Reading the interface of a nanobody, swap by swap

The target is a DUF5615 family PIN-like protein from an Ignavibacteria bacterium, or possibly one domain of it.

Target sequence: MSLLFDNNLSVKLVQLLSDCFPGSVHVIDIGMQNSNDLDIWKYAKDKDLTIVSKDKDFYHLSSALGSPPKLIWMIVGNCKIMDTVDIIRTNQEEIIDFILGGKDMLVLERSQI

Starting nanobody, numbered sequentially along the chain: QVQLQESGGGLVQAGGSLRLSCAASGRTFGILFMGWYRQAPGKERELVATIDSDGSPFYADSVRGRFTIARDNAKNTVYLQMNSLNPEDTAVYYCNAVLLSDYTNEADNYWGQGTQVTVSS

The predicted pose of the binder on its target:
Amino acid sequence: MSLLFDNNLSVKLVQLLSDCFPGSVHVIDIGMQNSNDLDIWKYAKDKDLTIVSKDKDFYHLSSALGSPPKLIWMIVGNCKIMDTVDIIRTNQEEIIDFILGGKDMLVLERSQI
Amino acid sequence: QVQLQESGGGLVQAGGSLRLSCAASGRTFGILFMGWYRQAPGKERELVATIDSDGSPFYADSVRGRFTIARDNAKNTVYLQMNSLNPEDTAVYYCNAVLLSDYTNEADNYWGQGTQVTVSS
């Protein structure tokens, strides 16, 4: 199960999450850092990648076109890279179930304890 | 879970106006976005406008300045005011709502049945 991290997320997430999501990439790793969102969408579809983004544009694409690809939409406020790592790790089981399931989108938020 | 009912479509002359309404009923708690998409024959469905739970609108470039989306939370209804219509706005317009699932952090798209808007020259 491989993730594609959008420009609005750190390229460092690939390394920091390599133990739980091996084979994941960032748009920089595939040379698409300057590509429009539709081209990234089509790449993810072709390569069977799940997009991870904070960007509303991918949410709009998911609603218009449906999966594949699947979208993990991160609704996080003020957030450091390690907070992003912690959100993804904490929800690893749900992310795996989502990728294997039939739904188009998963919404991840910061925990409100 | 949620049911969406569109109204307000029809035939209008170029330069005219229409107002679309979409009433949401059933489970309306947890709606993240409501909005409008459109599909012309032979084309993919495309975004027109969305409005989030905070009332912040987003518009496709092709309609910005001509269309206005508004939400009445008390009636669970979203409106699309369409002004300065031209023939390229001709399409079936679909109301959309995106809801969180009851049991997971997954979100589902819900769609109305669509309403035809036809703009004559």

All structures here are computer predictions, and each outcome is calculated from the modelled interface rather than measured.

The first candidate, A107V/N109E, is far less likely to bind than the starting design, by the model. Both positions lie in the binder's CDR3, where A107 makes a backbone-to-backbone hydrogen bond with the target's M105, and N109 hydrogen-bonds to the target's S63 and rests against it. The candidate cannot be placed on the target with any confidence, so there are no new contacts to interpret. Either swap could be responsible, and the starting design remains the incumbent.

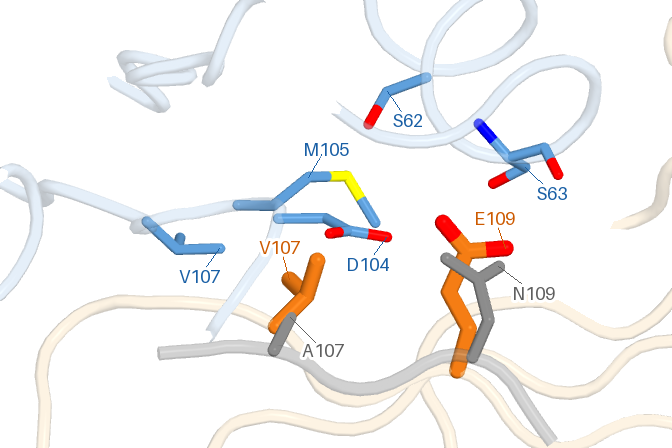
A107V/N109E laid onto the earlier pose near target S63 and M105, with old side chains gray, new ones orange and target residues blue. Only one of the repeated predictions is pictured each time, with dashes for its possible hydrogen bonds; the text follows the consensus of the predictions, so the two can differ.

D108Y, also in CDR3, leaves predicted binding about the same. The binder's aspartate forms a salt bridge with K103 in a target loop, while tyrosine keeps only a packing contact with that lysine. Binder N105 also gains a contact with target L106. The salt bridge may be worth little, as is common for exposed charge pairs, or the new packing may offset its loss. D108 stays.

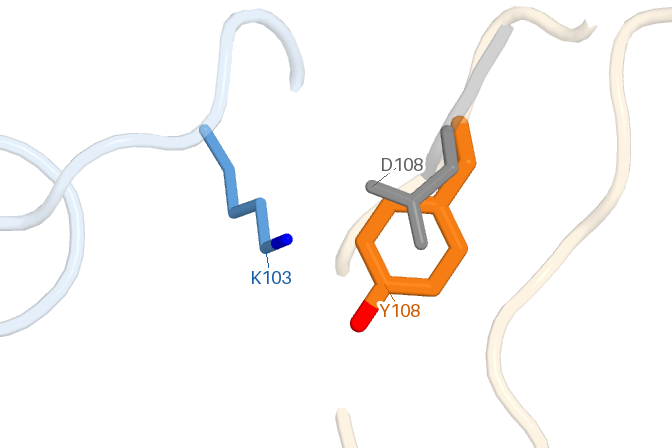
D108Y beside the target's K103.

The pair F58T/E106Y is predicted to improve binding. In CDR2, threonine lies against the target's H60, as phenylalanine did. In CDR3, glutamate touched the target's F98 and K103. Tyrosine keeps both contacts, reaches target L106 and hydrogen-bonds to the backbone of F98. An aromatic ring with a polar tip plausibly suits this largely nonpolar patch better than a carboxylate, but the swaps arrive together and neither can take the credit alone. Both enter the new incumbent.

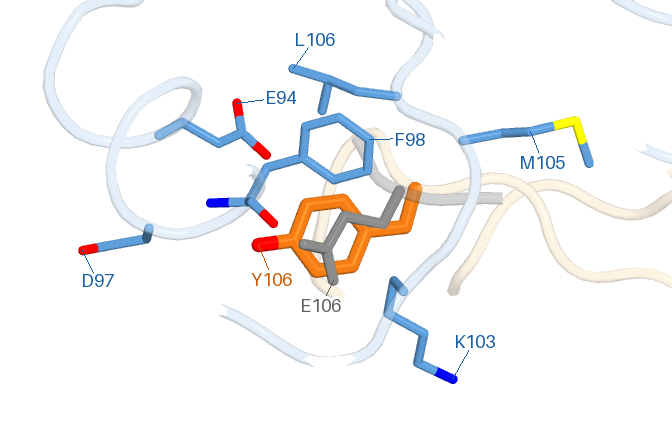
E106Y among the target's F98, K103 and L106.

Y106W is expected to reduce affinity sharply. Tryptophan still touches the target's F98, K103 and L106, and adds D97, but the hydrogen bond to the F98 backbone is gone. Next door, binder N105 loses its side-chain hydrogen bond and packing with target E94. The larger ring seems to disturb its neighbour while failing to replace the tyrosine hydroxyl, so Y106 is kept.

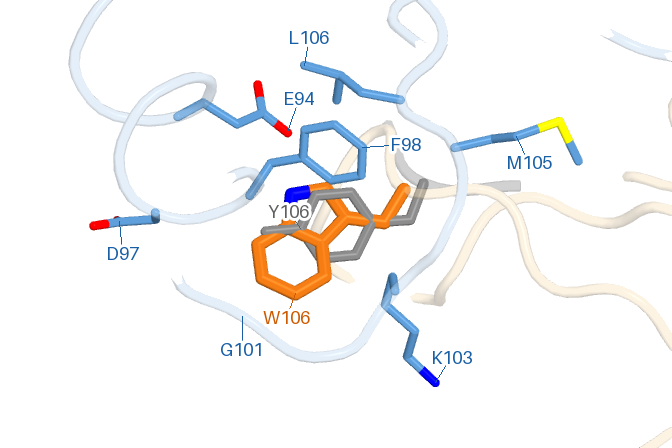
Y106W with the target's E94, D97, F98, K103 and L106.

With Y106G, the nanobody is predicted to bind far worse. Glycine removes both the ring that lies against the target's F98, K103 and L106 and the hydroxyl that can bond to its backbone, and it makes the loop more flexible. No reliable pose emerges, so these causes cannot be separated. Together with the tryptophan result, this suggests that the site needs filling by a side chain of the right shape. The incumbent stands.

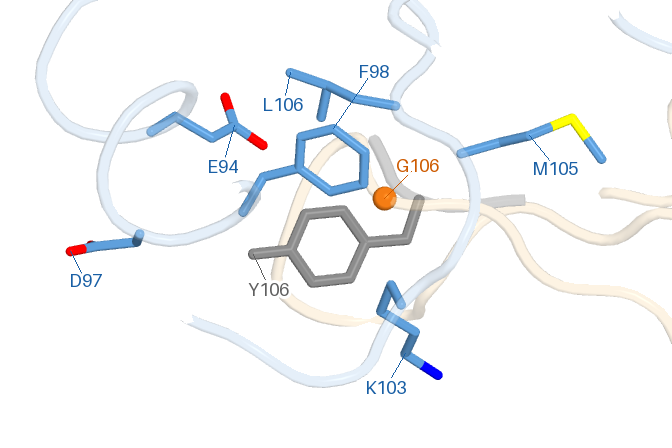
Y106G by the target's F98, K103 and L106.

T50I, in CDR2, is predicted to impair binding. The binder's threonine both touches and hydrogen-bonds to H60 on a target helix. Isoleucine keeps the touch and extends to target Y59, but it has no hydroxyl to offer the histidine. The added nonpolar contact apparently does not repay the lost bond, and T50 remains.

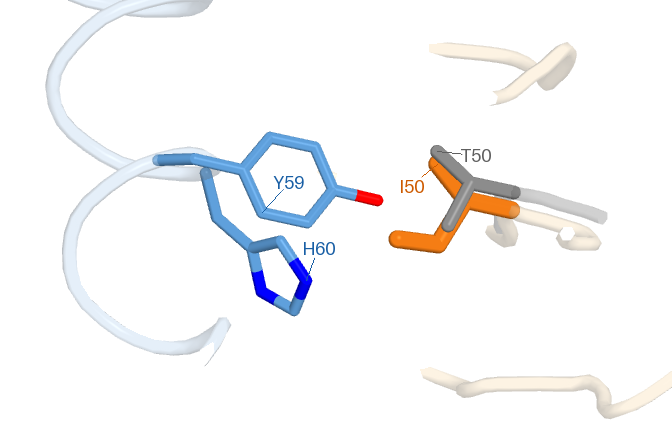
T50I next to the target's Y59 and H60.

The CDR1 swap F33M makes the nanobody more likely to bind, by the model. Methionine meets the same target residues as phenylalanine: K56, Y59 and W73. The visible gains are in CDR3, where binder N105 acquires a hydrogen bond to target N91 and contacts with target L106 and L108. Perhaps a flexible side chain lets the whole binder settle more closely than a rigid ring does, though the local contacts do not show this. M33 joins the incumbent.

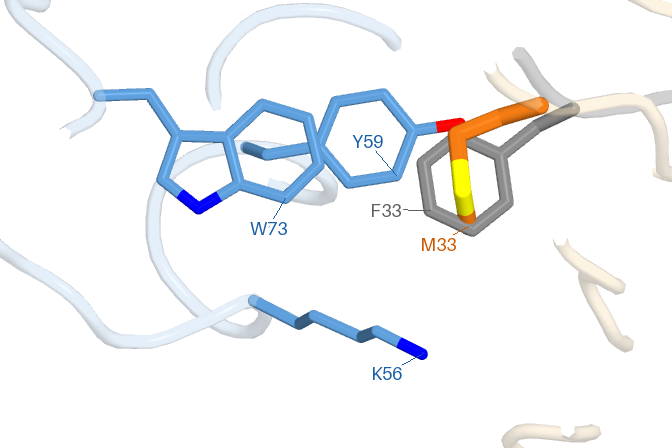
F33M against the target's K56, Y59 and W73.

Back in CDR2, T58L is predicted to bind worse. Leucine keeps threonine's contact with target H60 and adds target K56, while binder T50 gains a hydrogen bond and packing with target Y59. The losses are spread across the interface: binder M33 parts from target K56, binder V98 from target Y59, and binder N105 loses its bond to target N91. The bigger side chain may shift how the nanobody sits, making local gains at a wider cost. T58 is retained.

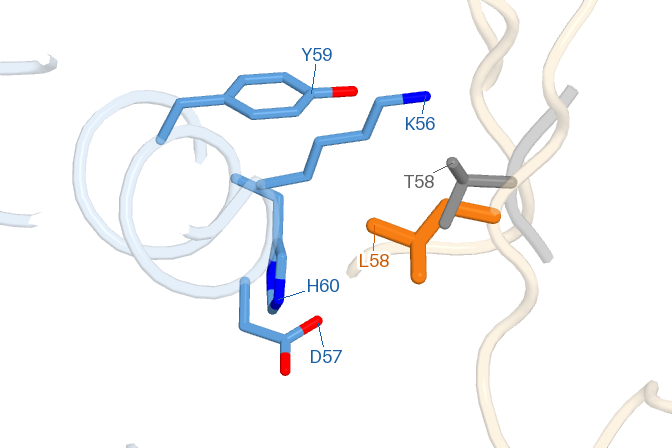
T58L near the target's K56, Y59 and H60.

N105D, in CDR3, is expected to reduce affinity. The binder's asparagine hydrogen-bonds to the target's N91 and E94 and lies against its L106 and L108, while the backbone at this position bonds to target E94 and V107. Aspartate preserves the backbone bonds but loses the side-chain bonds and both leucine contacts, and binder Y106 also slips away from E94. The shape hardly changes, so chemistry is the likely cause: a hydrogen-bond donor becomes a negative charge close to the target's negative E94. The incumbent keeps N105.

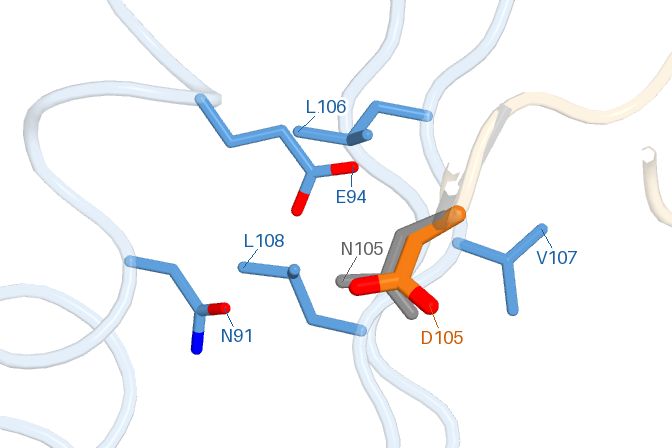
N105D with the target's N91, E94, L106, V107 and L108.

A large drop in predicted affinity follows N109Y. Tyrosine trades this CDR3 asparagine's hydrogen bond to target S63 for one to target S62, and touches S62, S63 and M105 on the target. In the binder's framework, E44 loses contact with target L65. The ring finds more to touch, but it may hold this side of the binder out of position. The swap is dropped.

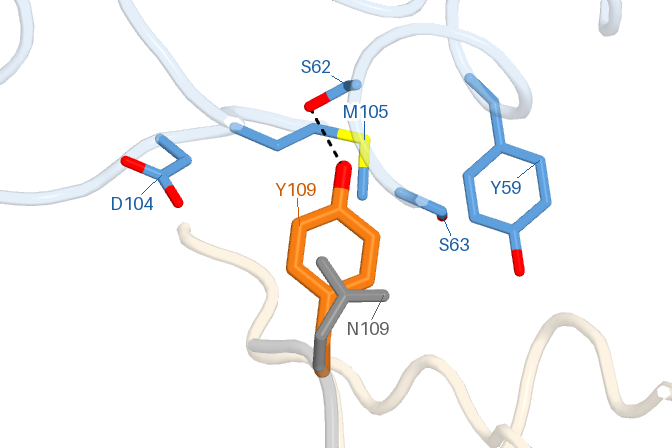
N109Y by the target's S62, S63 and M105.

N109W, too, is far less likely to bind, by the model. Tryptophan spreads over the target's Y59, S62, S63 and M105, and binder N96 gains a hydrogen bond to target Y59. A tally of contacts would not explain the outcome. What the two aromatic swaps share is added bulk and the loss of the bond to target S63, which suggests that a compact polar side chain fits here. N109 stays.

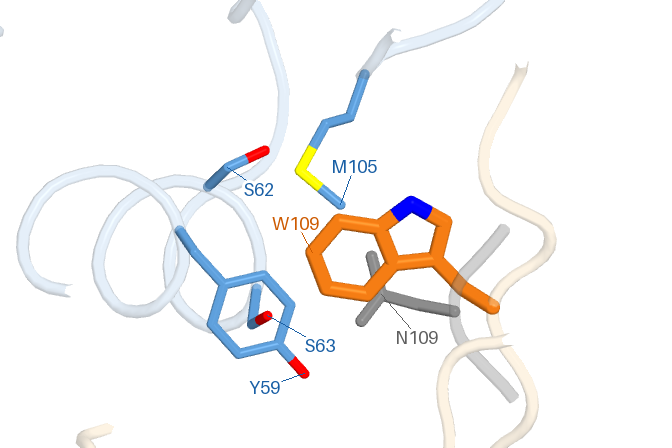
N109W among the target's Y59, S62, S63 and M105.

D108E makes no appreciable difference to predicted affinity. Glutamate is slightly longer than aspartate and forms the same salt bridge with the target's K103, whose flexible side chain can probably accommodate either. Since tyrosine is also tolerated, this binder position appears permissive. The incumbent is unchanged.

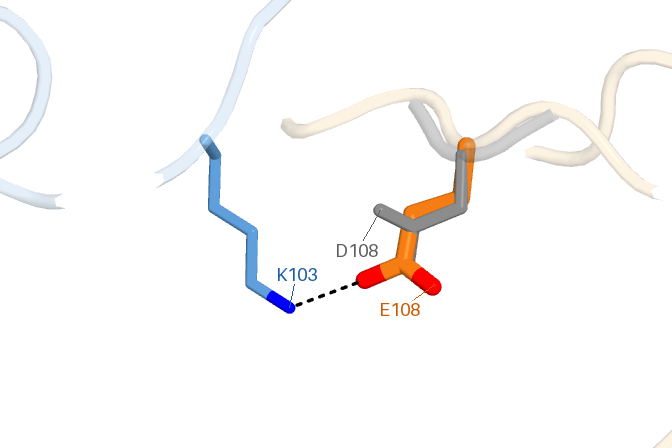
D108E alongside the target's K103.

By the model, T50A is less likely to bind. Alanine loses the hydrogen bond to target H60 and only grazes that residue. Binder M33 now touches H60 and the framework's Y37 hydrogen-bonds to it, but binder N105 loses its links to target N91 and L108. Both a larger and a smaller nonpolar side chain fall short at position 50, which points to the threonine hydroxyl as the useful feature. T50 is kept.

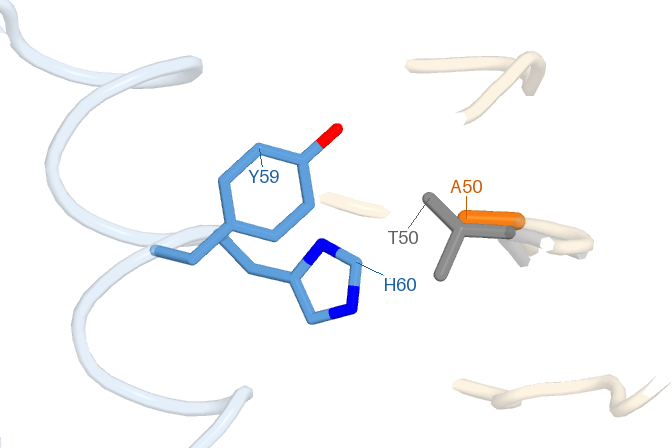
T50A beside the target's Y59 and H60.

The CDR3 swap L100K is expected to enhance affinity. The binder's leucine rested on V107 in a target strand, whereas lysine forms a salt bridge with E109 in the loop just beyond. Binder M33 loses its contact with target K56, yet the balance is favorable. A long, positive side chain seems to make better use of this spot, with an acidic partner within reach. K100 is carried into the new incumbent.

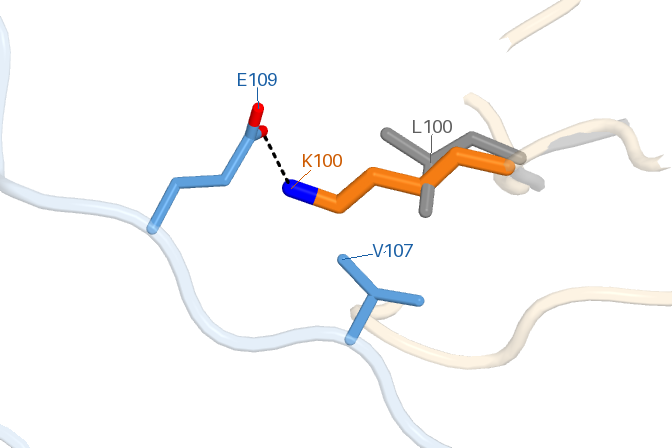
L100K with the target's V107 and E109.

A107I is predicted to impair binding severely. Isoleucine keeps alanine's backbone bond to target M105 and adds packing with the target's W73, M105 and V107, while binder M33 regains target K56. However, the binder loses the salt bridge from K100 to target E109, the contact from L32 to target V107 and the contact from Y106 to target E94. A branched side chain probably wedges the surrounding residues apart. That would also fit the earlier candidate containing A107V, although its second swap clouds the comparison. A107 remains.

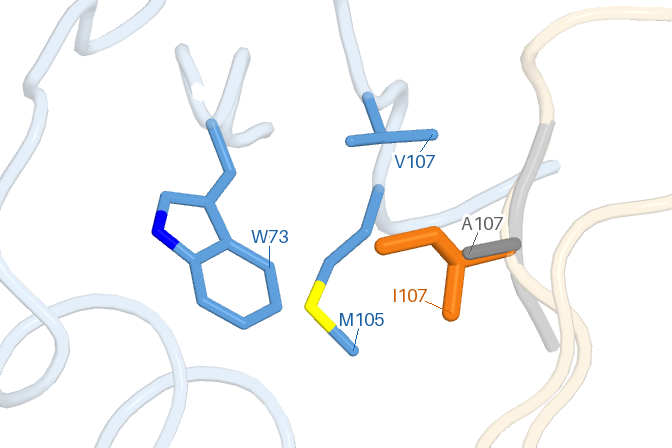
A107I against the target's W73, M105 and V107.

The double swap N105H/Y106R is predicted to bind far worse. Histidine gives up asparagine's bonds to the target's N91, E94 and V107, instead bonding to the backbone of target E109 and touching target R110. Arginine forms a salt bridge with target E94 but abandons tyrosine's contacts with target F98, K103 and L106. Binder A107 loses its backbone bond to target M105, binder N109 its bond to target S63, and binder L32 its contact with target V107. New contacts from binder N96 to target Y59 and binder A107 to target V107 evidently do not compensate. CDR3 appears to have slid along the target strand, though the blame cannot be divided between the swaps. Neither is kept.

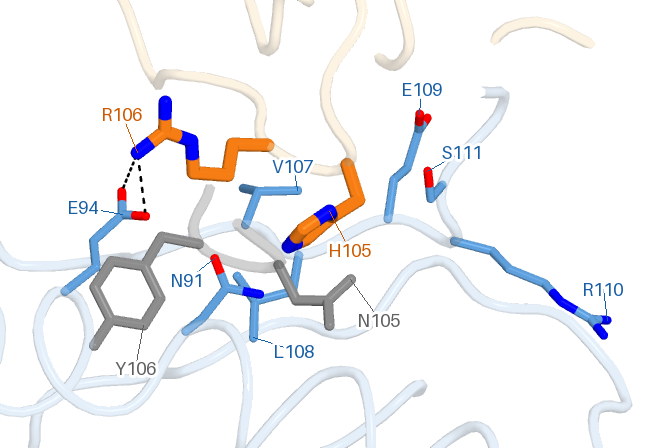
N105H/Y106R near the target's E94, V107, E109 and R110, with the old binder laid onto the new pose.

The best design is therefore the incumbent carrying F33M/F58T/L100K/E106Y. It is predicted to bind far better than the starting nanobody, and its interface is modelled with confidence.

Final sequence: QVQLQESGGGLVQAGGSLRLSCAASGRTFGILMMGWYRQAPGKERELVATIDSDGSPTYADSVRGRFTIARDNAKNTVYLQMNSLNPEDTAVYYCNAVLKSDYTNYADNYWGQGTQVTVSS

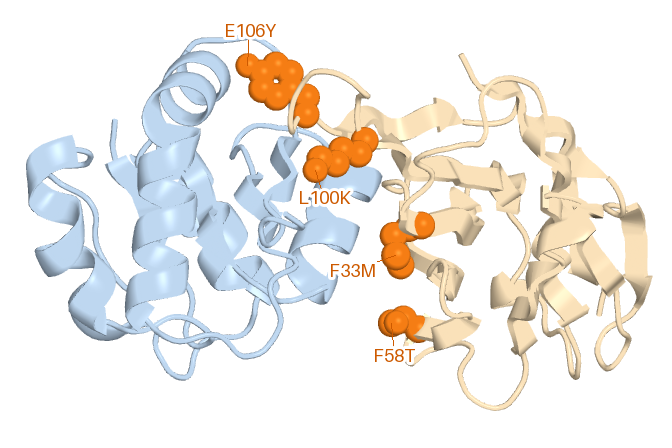
The final complex, with the target pale blue, the binder pale orange and side chains that differ from the start as orange spheres.

Against this target, the predictions favor a CDR3 that pairs its backbone with the target strand at M105 and V107, supported by closely fitting side chains. On the binder, that means a neutral asparagine at 105 for the target's N91 and E94, tyrosine at 106 for the patch around target F98, a small alanine at 107, and a compact asparagine at 109 for target S63. Lysine is favored at binder position 100, opposite target E109, while 108 accepts either acid or tyrosine.

Along the target helix bearing K56, Y59 and H60, the predictions favor a flexible methionine at binder position 33, a hydrogen-bonding threonine at 50, and threonine over leucine at 58. Binder D52 pairs with target K56, and the framework's Y37, E44, L47 and W111 cover the same helix, but these positions are untested. The changes to avoid on the binder are a negative charge at 105, glycine or tryptophan at 106, added bulk at 107 or 109, and loss of the hydroxyl at 50. In these models, extra contacts at one position seldom pay when they cost the hydrogen bonds and salt bridges already in place.